Editing an antibody Fv against the toxin RelE

The target was the addiction module toxin RelE from Thiotrichales.

Target sequence: MWQTVTETPTFSKIADKFLDEVTKEELIEYIANNPTAGDIIQGTGGCRKLRWKRAGTGKSSGIRTIYYFYNEQNPIYLLLAYPKSVIDNITDETKNILKQSVSKLKGGML

Starting heavy (HC) and light (LC) chains, each numbered sequentially: VH: EVQLQQSGPELEKPGASVKISCKASGYTFTVYYMNWVKQSNGKSLEWIGNINPESGETSYNQKFKGRATLTVDKSSSTAYMQLKSLTSEDSAVYYCARLSKVPYYKTYWGQGTTLTVSS VL: DIQMTQSPASLSASVGETVTITCRASKNINNWLAWYQQKQGKSPQLLVYNADSLAEGVPSRFSGSGSGTQFSLKINSLQPEDFGSYYCQHRYKNTVTFGGGTKLEIK

Predicted structure:
Amino acid sequence: MWQTVTETPTFSKIADKFLDEVTKEELIEYIANNPTAGDIIQGTGGCRKLRWKRAGTGKSSGIRTIYYFYNEQNPIYLLLAYPKSVIDNITDETKNILKQSVSKLKGGML
Amino acid sequence: EVQLQQSGPELEKPGASVKISCKASGYTFTVYYMNWVKQSNGKSLEWIGNINPESGETSYNQKFKGRATLTVDKSSSTAYMQLKSLTSEDSAVYYCARLSKVPYYKTYWGQGTTLTVSS
Amino acid sequence: DIQMTQSPASLSASVGETVTITCRASKNINNWLAWYQQKQGKSPQLLVYNADSLAEGVPSRFSGSGSGTQFSLKINSLQPEDFGSYYCQHRYKNTVTFGGGTKLEIK
Repeated sequence: MWQTVTETPTFSKIADKFLDEVTKEELIEYIANNPTAGDIIQGTGGCRKLRWKRAGTGKSSGIRTIYYFYNEQNPIYLLLAYPKSVIDNITDETKNILKQSVSKLKGGML
Repeated sequence: EVQLQQSGPELEKPGASVKISCKASGYTFTVYYMNWVKQSNGKSLEWIGNINPESGETSYNQKFKGRATLTVDKSSSTAYMQLKSLTSEDSAVYYCARLSKVPYYKTYWGQGTTLTVSS
Repeated sequence: DIQMTQSPASLSASVGETVTITCRASKNINNWLAWYQQKQGKSPQLLVYNADSLAEGVPSRFSGSGSGTQFSLKINSLQPEDFGSYYCQHRYKNTVTFGGGTKLEIK
């Protein structure tokens, strides 16, 4: 499946901070090729979470990417990234913000 | 450094089959689709199909469906394109290519494999 | 299936001239169109993506334009290294479609 991908500024800032260029490229390519691979997050209007390894860290923990995939006619939106070592679970407040973001994105979708 | 190294030139007769290899290095083989492209007479480019190396899932140009078969060997990071029931119209240069679905990422191409089909 | 019609098939021009190559899609493809350059004996290389965005390292004398069904590649002030073949390409879902190509030759 060939799929357009859009990085939000929030995603880009965090991903660039925690991932080297090669690892970030591979993460984004993997999501583009496997848009349903991430698990749906309850309470977010359909956002998905995918765990990805951090190259060169030697740590067992990875980075988590939150993205939204609606259908093949719309971009995949890369919304958020965070390392597990910083945040164990996303909060209900964050889930509501994601749900509001998804609602706005769907208003412009085909 | 990303490199795609293809197998050498092939000479075949009509009705035969051929299998062209593409050895990948310098990146994580299973993350990126491998594409195959035919170039006839040094001019027209035709997409043959692609394969997801992780799952083995394939997509084909309808023009080549039933004659082309794409496979991978994950352990050797090698992609293969088999073309059967050859005709002289199959004489061309065949490329493997890493064409990203992310539009701003670089593309990487093999050096090409020349196939000549003649009686 | 989406068909890509590229014109002209060949074009002769002199160094310093400005040329335009066109590509037409059989359906609306938004801005999901790329341009490739292929020099003699080399593999194709990405020039433009998303109809109008230059790939890294591509000189500013190249520009892409268009959306929907009609697209153009313009090369201002041709240089000797610009002669070769040019292809438009559409990528959508699991398919890739190339235009028929334009051979740009020195006059």

All structures and outcomes here were computed rather than measured, with each effect reflecting how a model judged the predicted interface.

Variant 1. LC p.Val96Gln left computed binding about level with the starting design, the first running best. Neither valine nor the more polar glutamine held a steady target contact at this CDR-L3 position. Elsewhere, HC Tyr105 reached target Ile28, while the backbone of HC Lys101 lost its hydrogen bond to target Glu29. The edit was not kept.

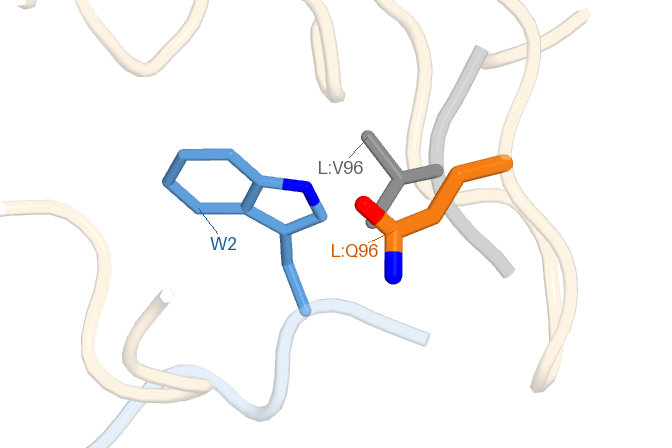
LC p.Val96Gln near target Trp2, with the old side chain in gray, the new one in orange and target residues in blue. The close-ups each come from a single predicted structure, whose polar contacts are dashed; the text counts only contacts that most of the models share.

Variant 2. HC p.Asn50Tyr came out neither ahead nor behind in the prediction. Like the asparagine, the larger aromatic ring in CDR-H2 found no lasting partner on the target. The backbone bond from HC Lys101 to target Glu29 disappeared again, with no evident cost. The running best stayed the same.

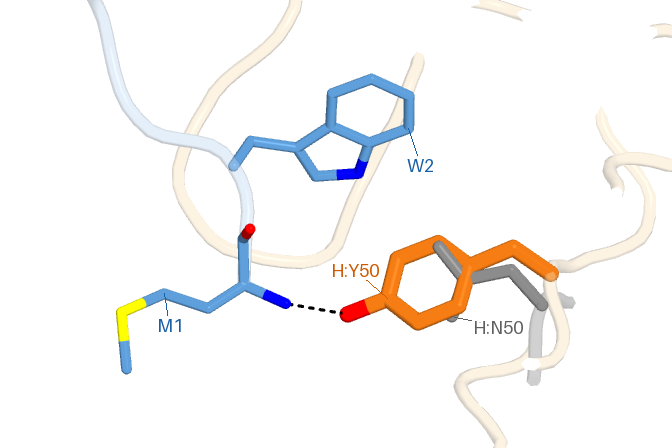
HC p.Asn50Tyr, shown with target Met1 and Trp2.

Variant 3. HC p.Thr28Val, p.Arg98Leu and p.Ser100Tyr together sent computed binding far down. Originally, HC Thr28 hydrogen-bonded to target Glu26, HC Arg98 formed a salt bridge with target Glu25, and HC Ser100 hydrogen-bonded to target Glu29. The model could not place the variant with confidence, so its contacts were unknown. Valine and leucine side chains cannot donate hydrogen bonds, and tyrosine carries its hydroxyl much farther out than serine. Stripping partners from this acidic helical face was the likely problem, though no single edit could be blamed. All three were dropped.

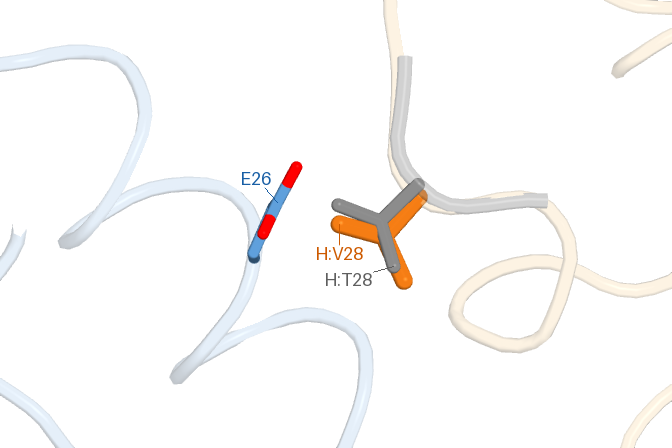
HC p.Thr28Val with target Glu26, the variant laid onto the earlier design's pose.

Variant 4. HC p.Lys101Gln with LC p.Tyr92Ile and p.Asn94Phe made no real difference to the calculation. HC Lys101 had rested against target Ala32 and bonded through its backbone to target Glu29. Glutamine kept both contacts, added hydrogen bonds to target Trp2 and Asn33, and lay against Trp2 and Glu29. Neither original LC residue had a steady contact, whereas Ile92 grazed target Trp2 and Phe94 settled against target Met1 and Trp2. The extra contacts brought no net gain, and the set was not kept.

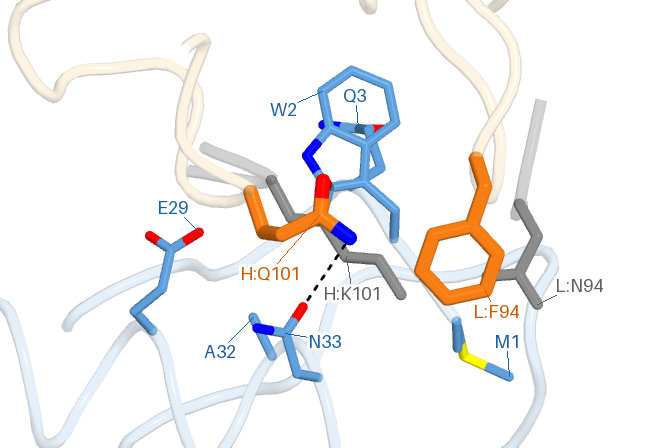
HC p.Lys101Gln and LC p.Asn94Phe, with target Met1, Trp2, Gln3, Glu29, Ala32 and Asn33.

Variant 5. With LC p.Asn94Tyr, computed binding stayed about where it was. The asparagine in CDR-L3 had no persistent contact, and tyrosine only brushed target Glu72, probably too lightly to matter in this design. HC Tyr105 also picked up target Ile28. The starting design remained the running best.

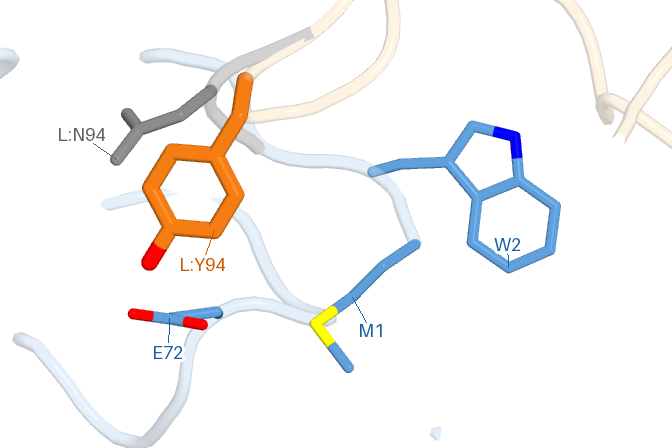
LC p.Asn94Tyr alongside target Met1, Trp2 and Glu72.

Variant 6. The calculation was indifferent to HC p.Lys101Asn. This CDR-H3 position kept its backbone bond to target Glu29, but exchanged contact with target Ala32 for a hydrogen bond and close contact with target Asn33. Together with the glutamine in variant 4, this suggested that the lysine's positive charge was dispensable. The edit was set aside.

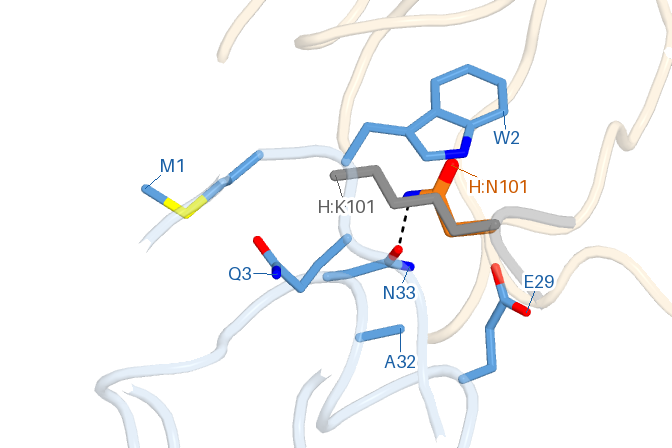
HC p.Lys101Asn among target Met1, Trp2, Gln3, Glu29, Ala32 and Asn33.

Variant 7. HC p.Leu99Pro finished roughly even with the running best in the prediction. Leucine had no steady target contact, and proline made only a glancing one with target Glu29. Proline restricts the backbone, which the base of CDR-H3 apparently tolerated without benefit. It was not carried forward.

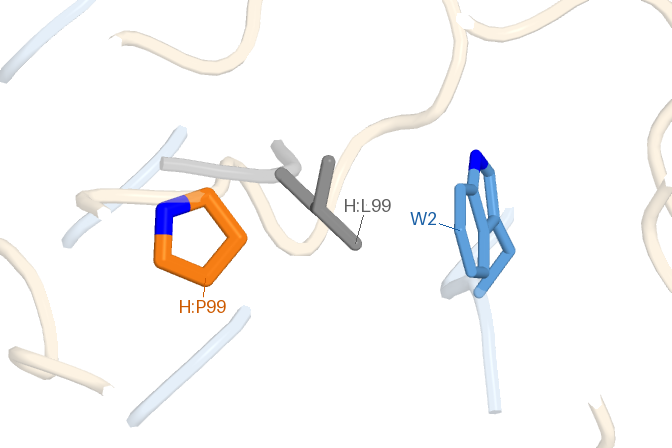
HC p.Leu99Pro, shown with target Trp2.

Variant 8. LC p.Tyr92Ser came out ahead in the prediction. The tyrosine in CDR-L3 had made no lasting contact, whereas Ser92 formed a backbone-to-backbone hydrogen bond with target Met1. HC Lys101 gained a similar bond with target Gln3 and lay against that residue, and HC Tyr105 met target Ile28. Since the new bonds used main-chain atoms, the smaller side chain may have helped by making room for the target's N-terminus. This became the running best.

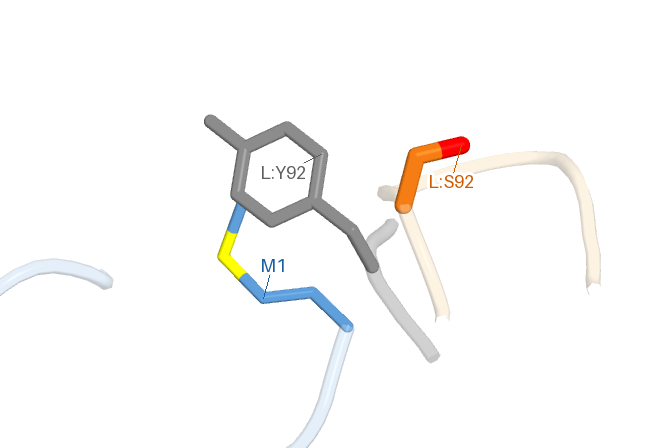
LC p.Tyr92Ser with target Met1, the old binder laid onto the new pose.

Variant 9. HC p.Tyr33His produced no appreciable change in computed binding. Histidine preserved the CDR-H1 tyrosine's contact with target Asn33 and added a hydrogen bond to it. HC Tyr32 and Tyr104 gained bonds to target Glu25 and Glu7, respectively. However, HC Val31 left target Trp52, LC Ala34 left target Trp2, and HC Lys101 lost its backbone bond with target Gln3. These changes may have cancelled out, and tyrosine was retained.

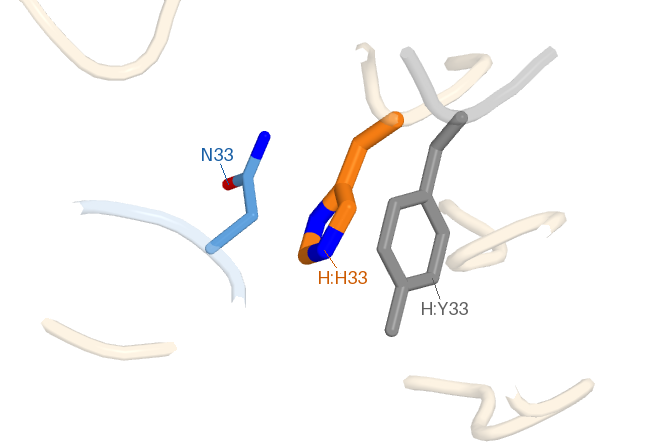
HC p.Tyr33His beside target Asn33.

Variant 10. For LC p.Leu33Val, the prediction was essentially a tie. Both hydrophobic residues only skimmed target Trp2 from CDR-L1, so shortening the side chain probably removed little of value. The running best was unchanged.

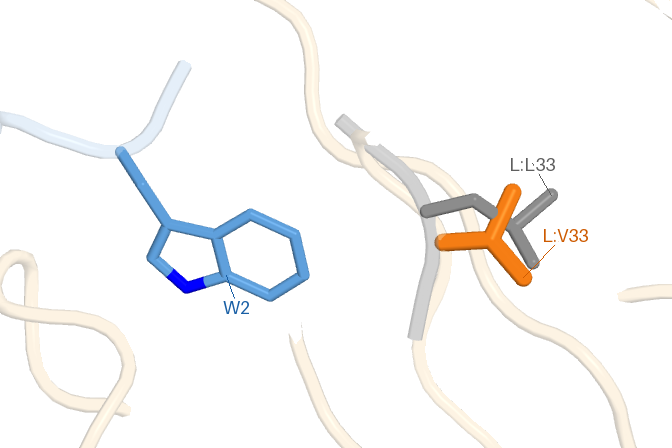
LC p.Leu33Val near target Trp2.

Variant 11. HC p.Tyr33Arg was disfavored by the calculation. Where tyrosine had simply rested against target Asn33, arginine hydrogen-bonded to that residue and to the backbone of target Met1, and leaned on target Trp2. The pose shifted, however. Despite further new contacts, including HC Glu57 with target Met1, HC Thr28 lost its backbone bond to target Glu26 and HC Val31 came away from target Glu29 and Tyr30. Histidine had been tolerated, so the long, charged side chain plausibly made its new bonds at the expense of CDR-H1's seat on the helix. The edit was rejected.

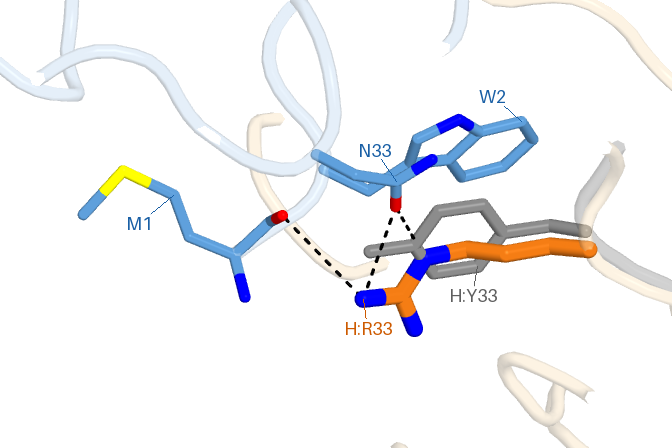
HC p.Tyr33Arg with target Met1, Trp2 and Asn33, the old binder laid onto the new pose.

Variant 12. Computed binding held roughly steady with LC p.Arg91Gly. Arginine in CDR-L3 had lain against target Trp2, while glycine made only faint contact with target Met1 and Trp2. HC Lys101 lost its backbone bonds to target Gln3 and Glu29, but HC Tyr32, Val102 and Tyr104 gained contacts with target Glu25, Ile28 and Glu7, respectively. That may have offset the loss of the side chain. Arginine stayed in the running best.

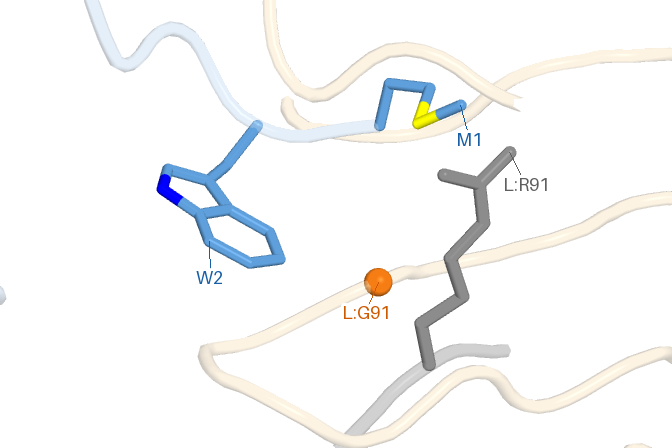
LC p.Arg91Gly next to target Met1 and Trp2.

Variant 13. LC p.Asn94Tyr, now made alongside LC Ser92, raised computed binding. Neither the old nor the new residue had a steady target contact, so the contacts did not explain the gain. The same edit had been neutral in variant 5, suggesting that its value depended on the rest of CDR-L3. It joined the running best.

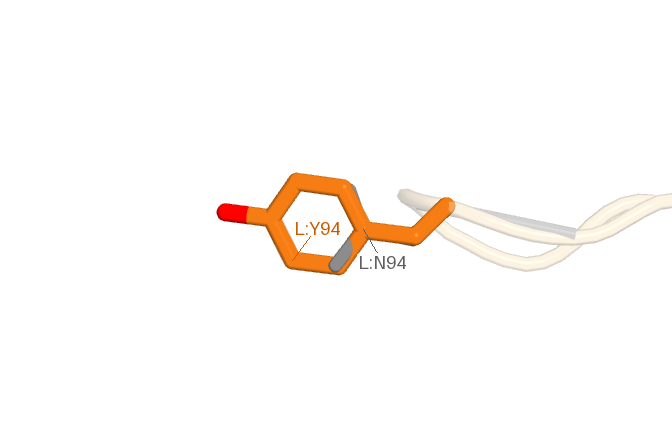
LC p.Asn94Tyr, with no target residue close enough to be drawn.

Variant 14. HC p.Lys101Phe, p.Val102Lys and p.Tyr105Leu were favored as a set by the calculation. HC Phe101 gave up the lysine's hydrogen bonds to target Met1 and Gln3 and its contact with target Asn33, but kept the backbone bond to target Glu29. It nestled against target Met1, Gln3, Val5, Ile28, Glu29 and Ala32, a patch with enough nonpolar surface to suit an aromatic ring. HC Val102 had loosely skirted much of that patch, whereas Lys102 only grazed target Ile28. HC Leu105 kept the tyrosine's contact with target Glu25 but not with Ile28.

In CDR-H2, HC Asn52 gained hydrogen bonds to target Asn34 and the backbone of target Asn33, and HC Glu54 gained one to target Tyr30. HC Pro103 and LC Ala34 left target Trp2, and HC Tyr104 lost a bond to the backbone of target Val5. Better nonpolar burial was a plausible explanation for the gain, but no variant isolated any of the three edits. All were carried into the running best.

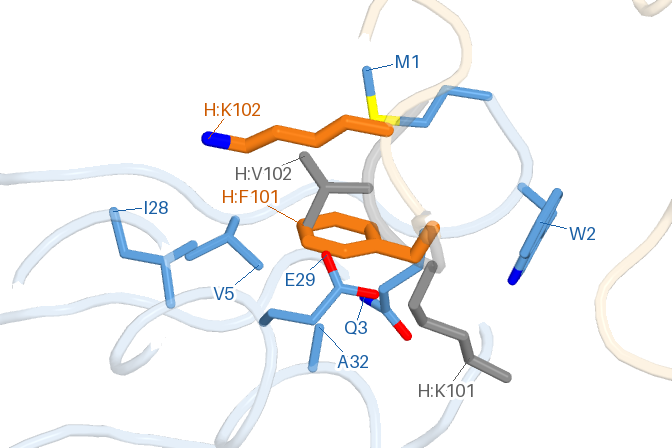
HC p.Lys101Phe and p.Val102Lys, with target Met1, Trp2, Gln3, Val5, Ile28, Glu29 and Ala32.

Variant 15. LC p.Lys93Leu fell far behind in the prediction. The lysine in CDR-L3 had lain along target Trp2 and Glu72 and formed a salt bridge with Glu72. Leucine sat against target Met1 and Trp2 but offered the carboxylate no partner, and LC Trp32 lost contact with target Met1. The missing charge pair was the likeliest cause of the drop. Lysine was retained.

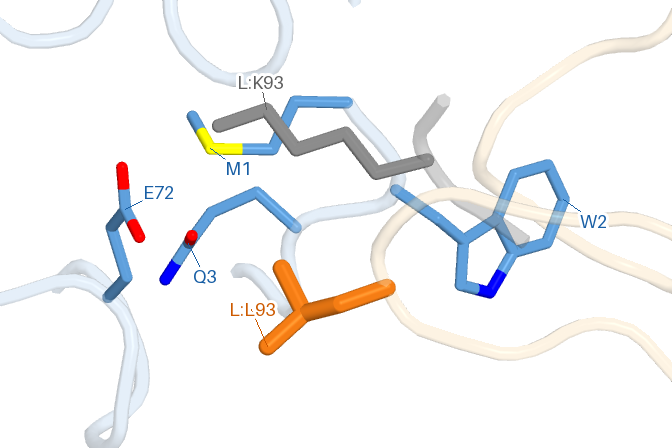
LC p.Lys93Leu with target Met1, Trp2, Gln3 and Glu72.

The best design overall was variant 14, carrying LC p.Tyr92Ser and p.Asn94Tyr with HC p.Lys101Phe, p.Val102Lys and p.Tyr105Leu. Its computed binding was far above that of the starting design, and its interface was modelled with confidence.

Final sequences: VH: EVQLQQSGPELEKPGASVKISCKASGYTFTVYYMNWVKQSNGKSLEWIGNINPESGETSYNQKFKGRATLTVDKSSSTAYMQLKSLTSEDSAVYYCARLSFKPYLKTYWGQGTTLTVSS VL: DIQMTQSPASLSASVGETVTITCRASKNINNWLAWYQQKQGKSPQLLVYNADSLAEGVPSRFSGSGSGTQFSLKINSLQPEDFGSYYCQHRSKYTVTFGGGTKLEIK

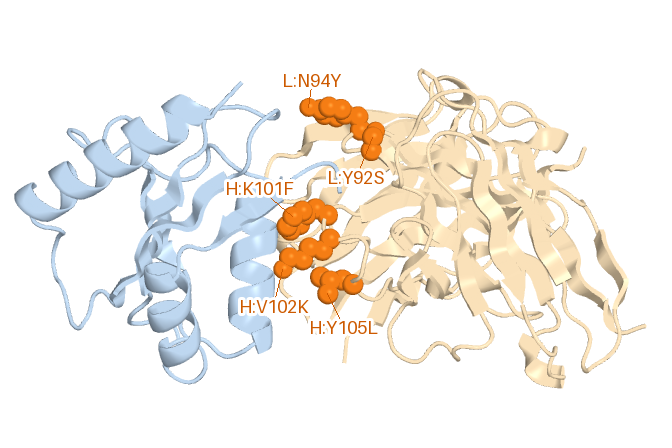
The final complex, with the target in pale blue, the binder in pale orange and side chains that differ from the start as orange spheres.

On this target, the predictions favored polar partners for the acidic residues. The clearest case was a positive side chain at LC 93 facing target Glu72, which also accepted a hydrogen bond from LC Tyr94 in the final model. On the helix, the small hydroxyl side chains of HC Thr28 and Ser100 served target Glu26 and Glu29, while HC Val31, Tyr32 and Tyr33 covered the surrounding surface. HC Asn52 and Glu54 added polar contacts around target Tyr30, Asn33 and Asn34.

The predictions also favored an aromatic ring at HC 101 over target Val5, Ile28 and Ala32, at least in combination with HC Lys102 and Leu105. Near the target's N-terminus, where LC Trp32 covered Met1 and Trp2, they preferred a small serine at LC 92, followed by tyrosine at LC 94. They disfavored leucine at LC 93, arginine at HC 33, and jointly replacing the HC residues that met the three helical glutamates. Adding contacts was not enough by itself, as several variants gained them without any rise in computed binding.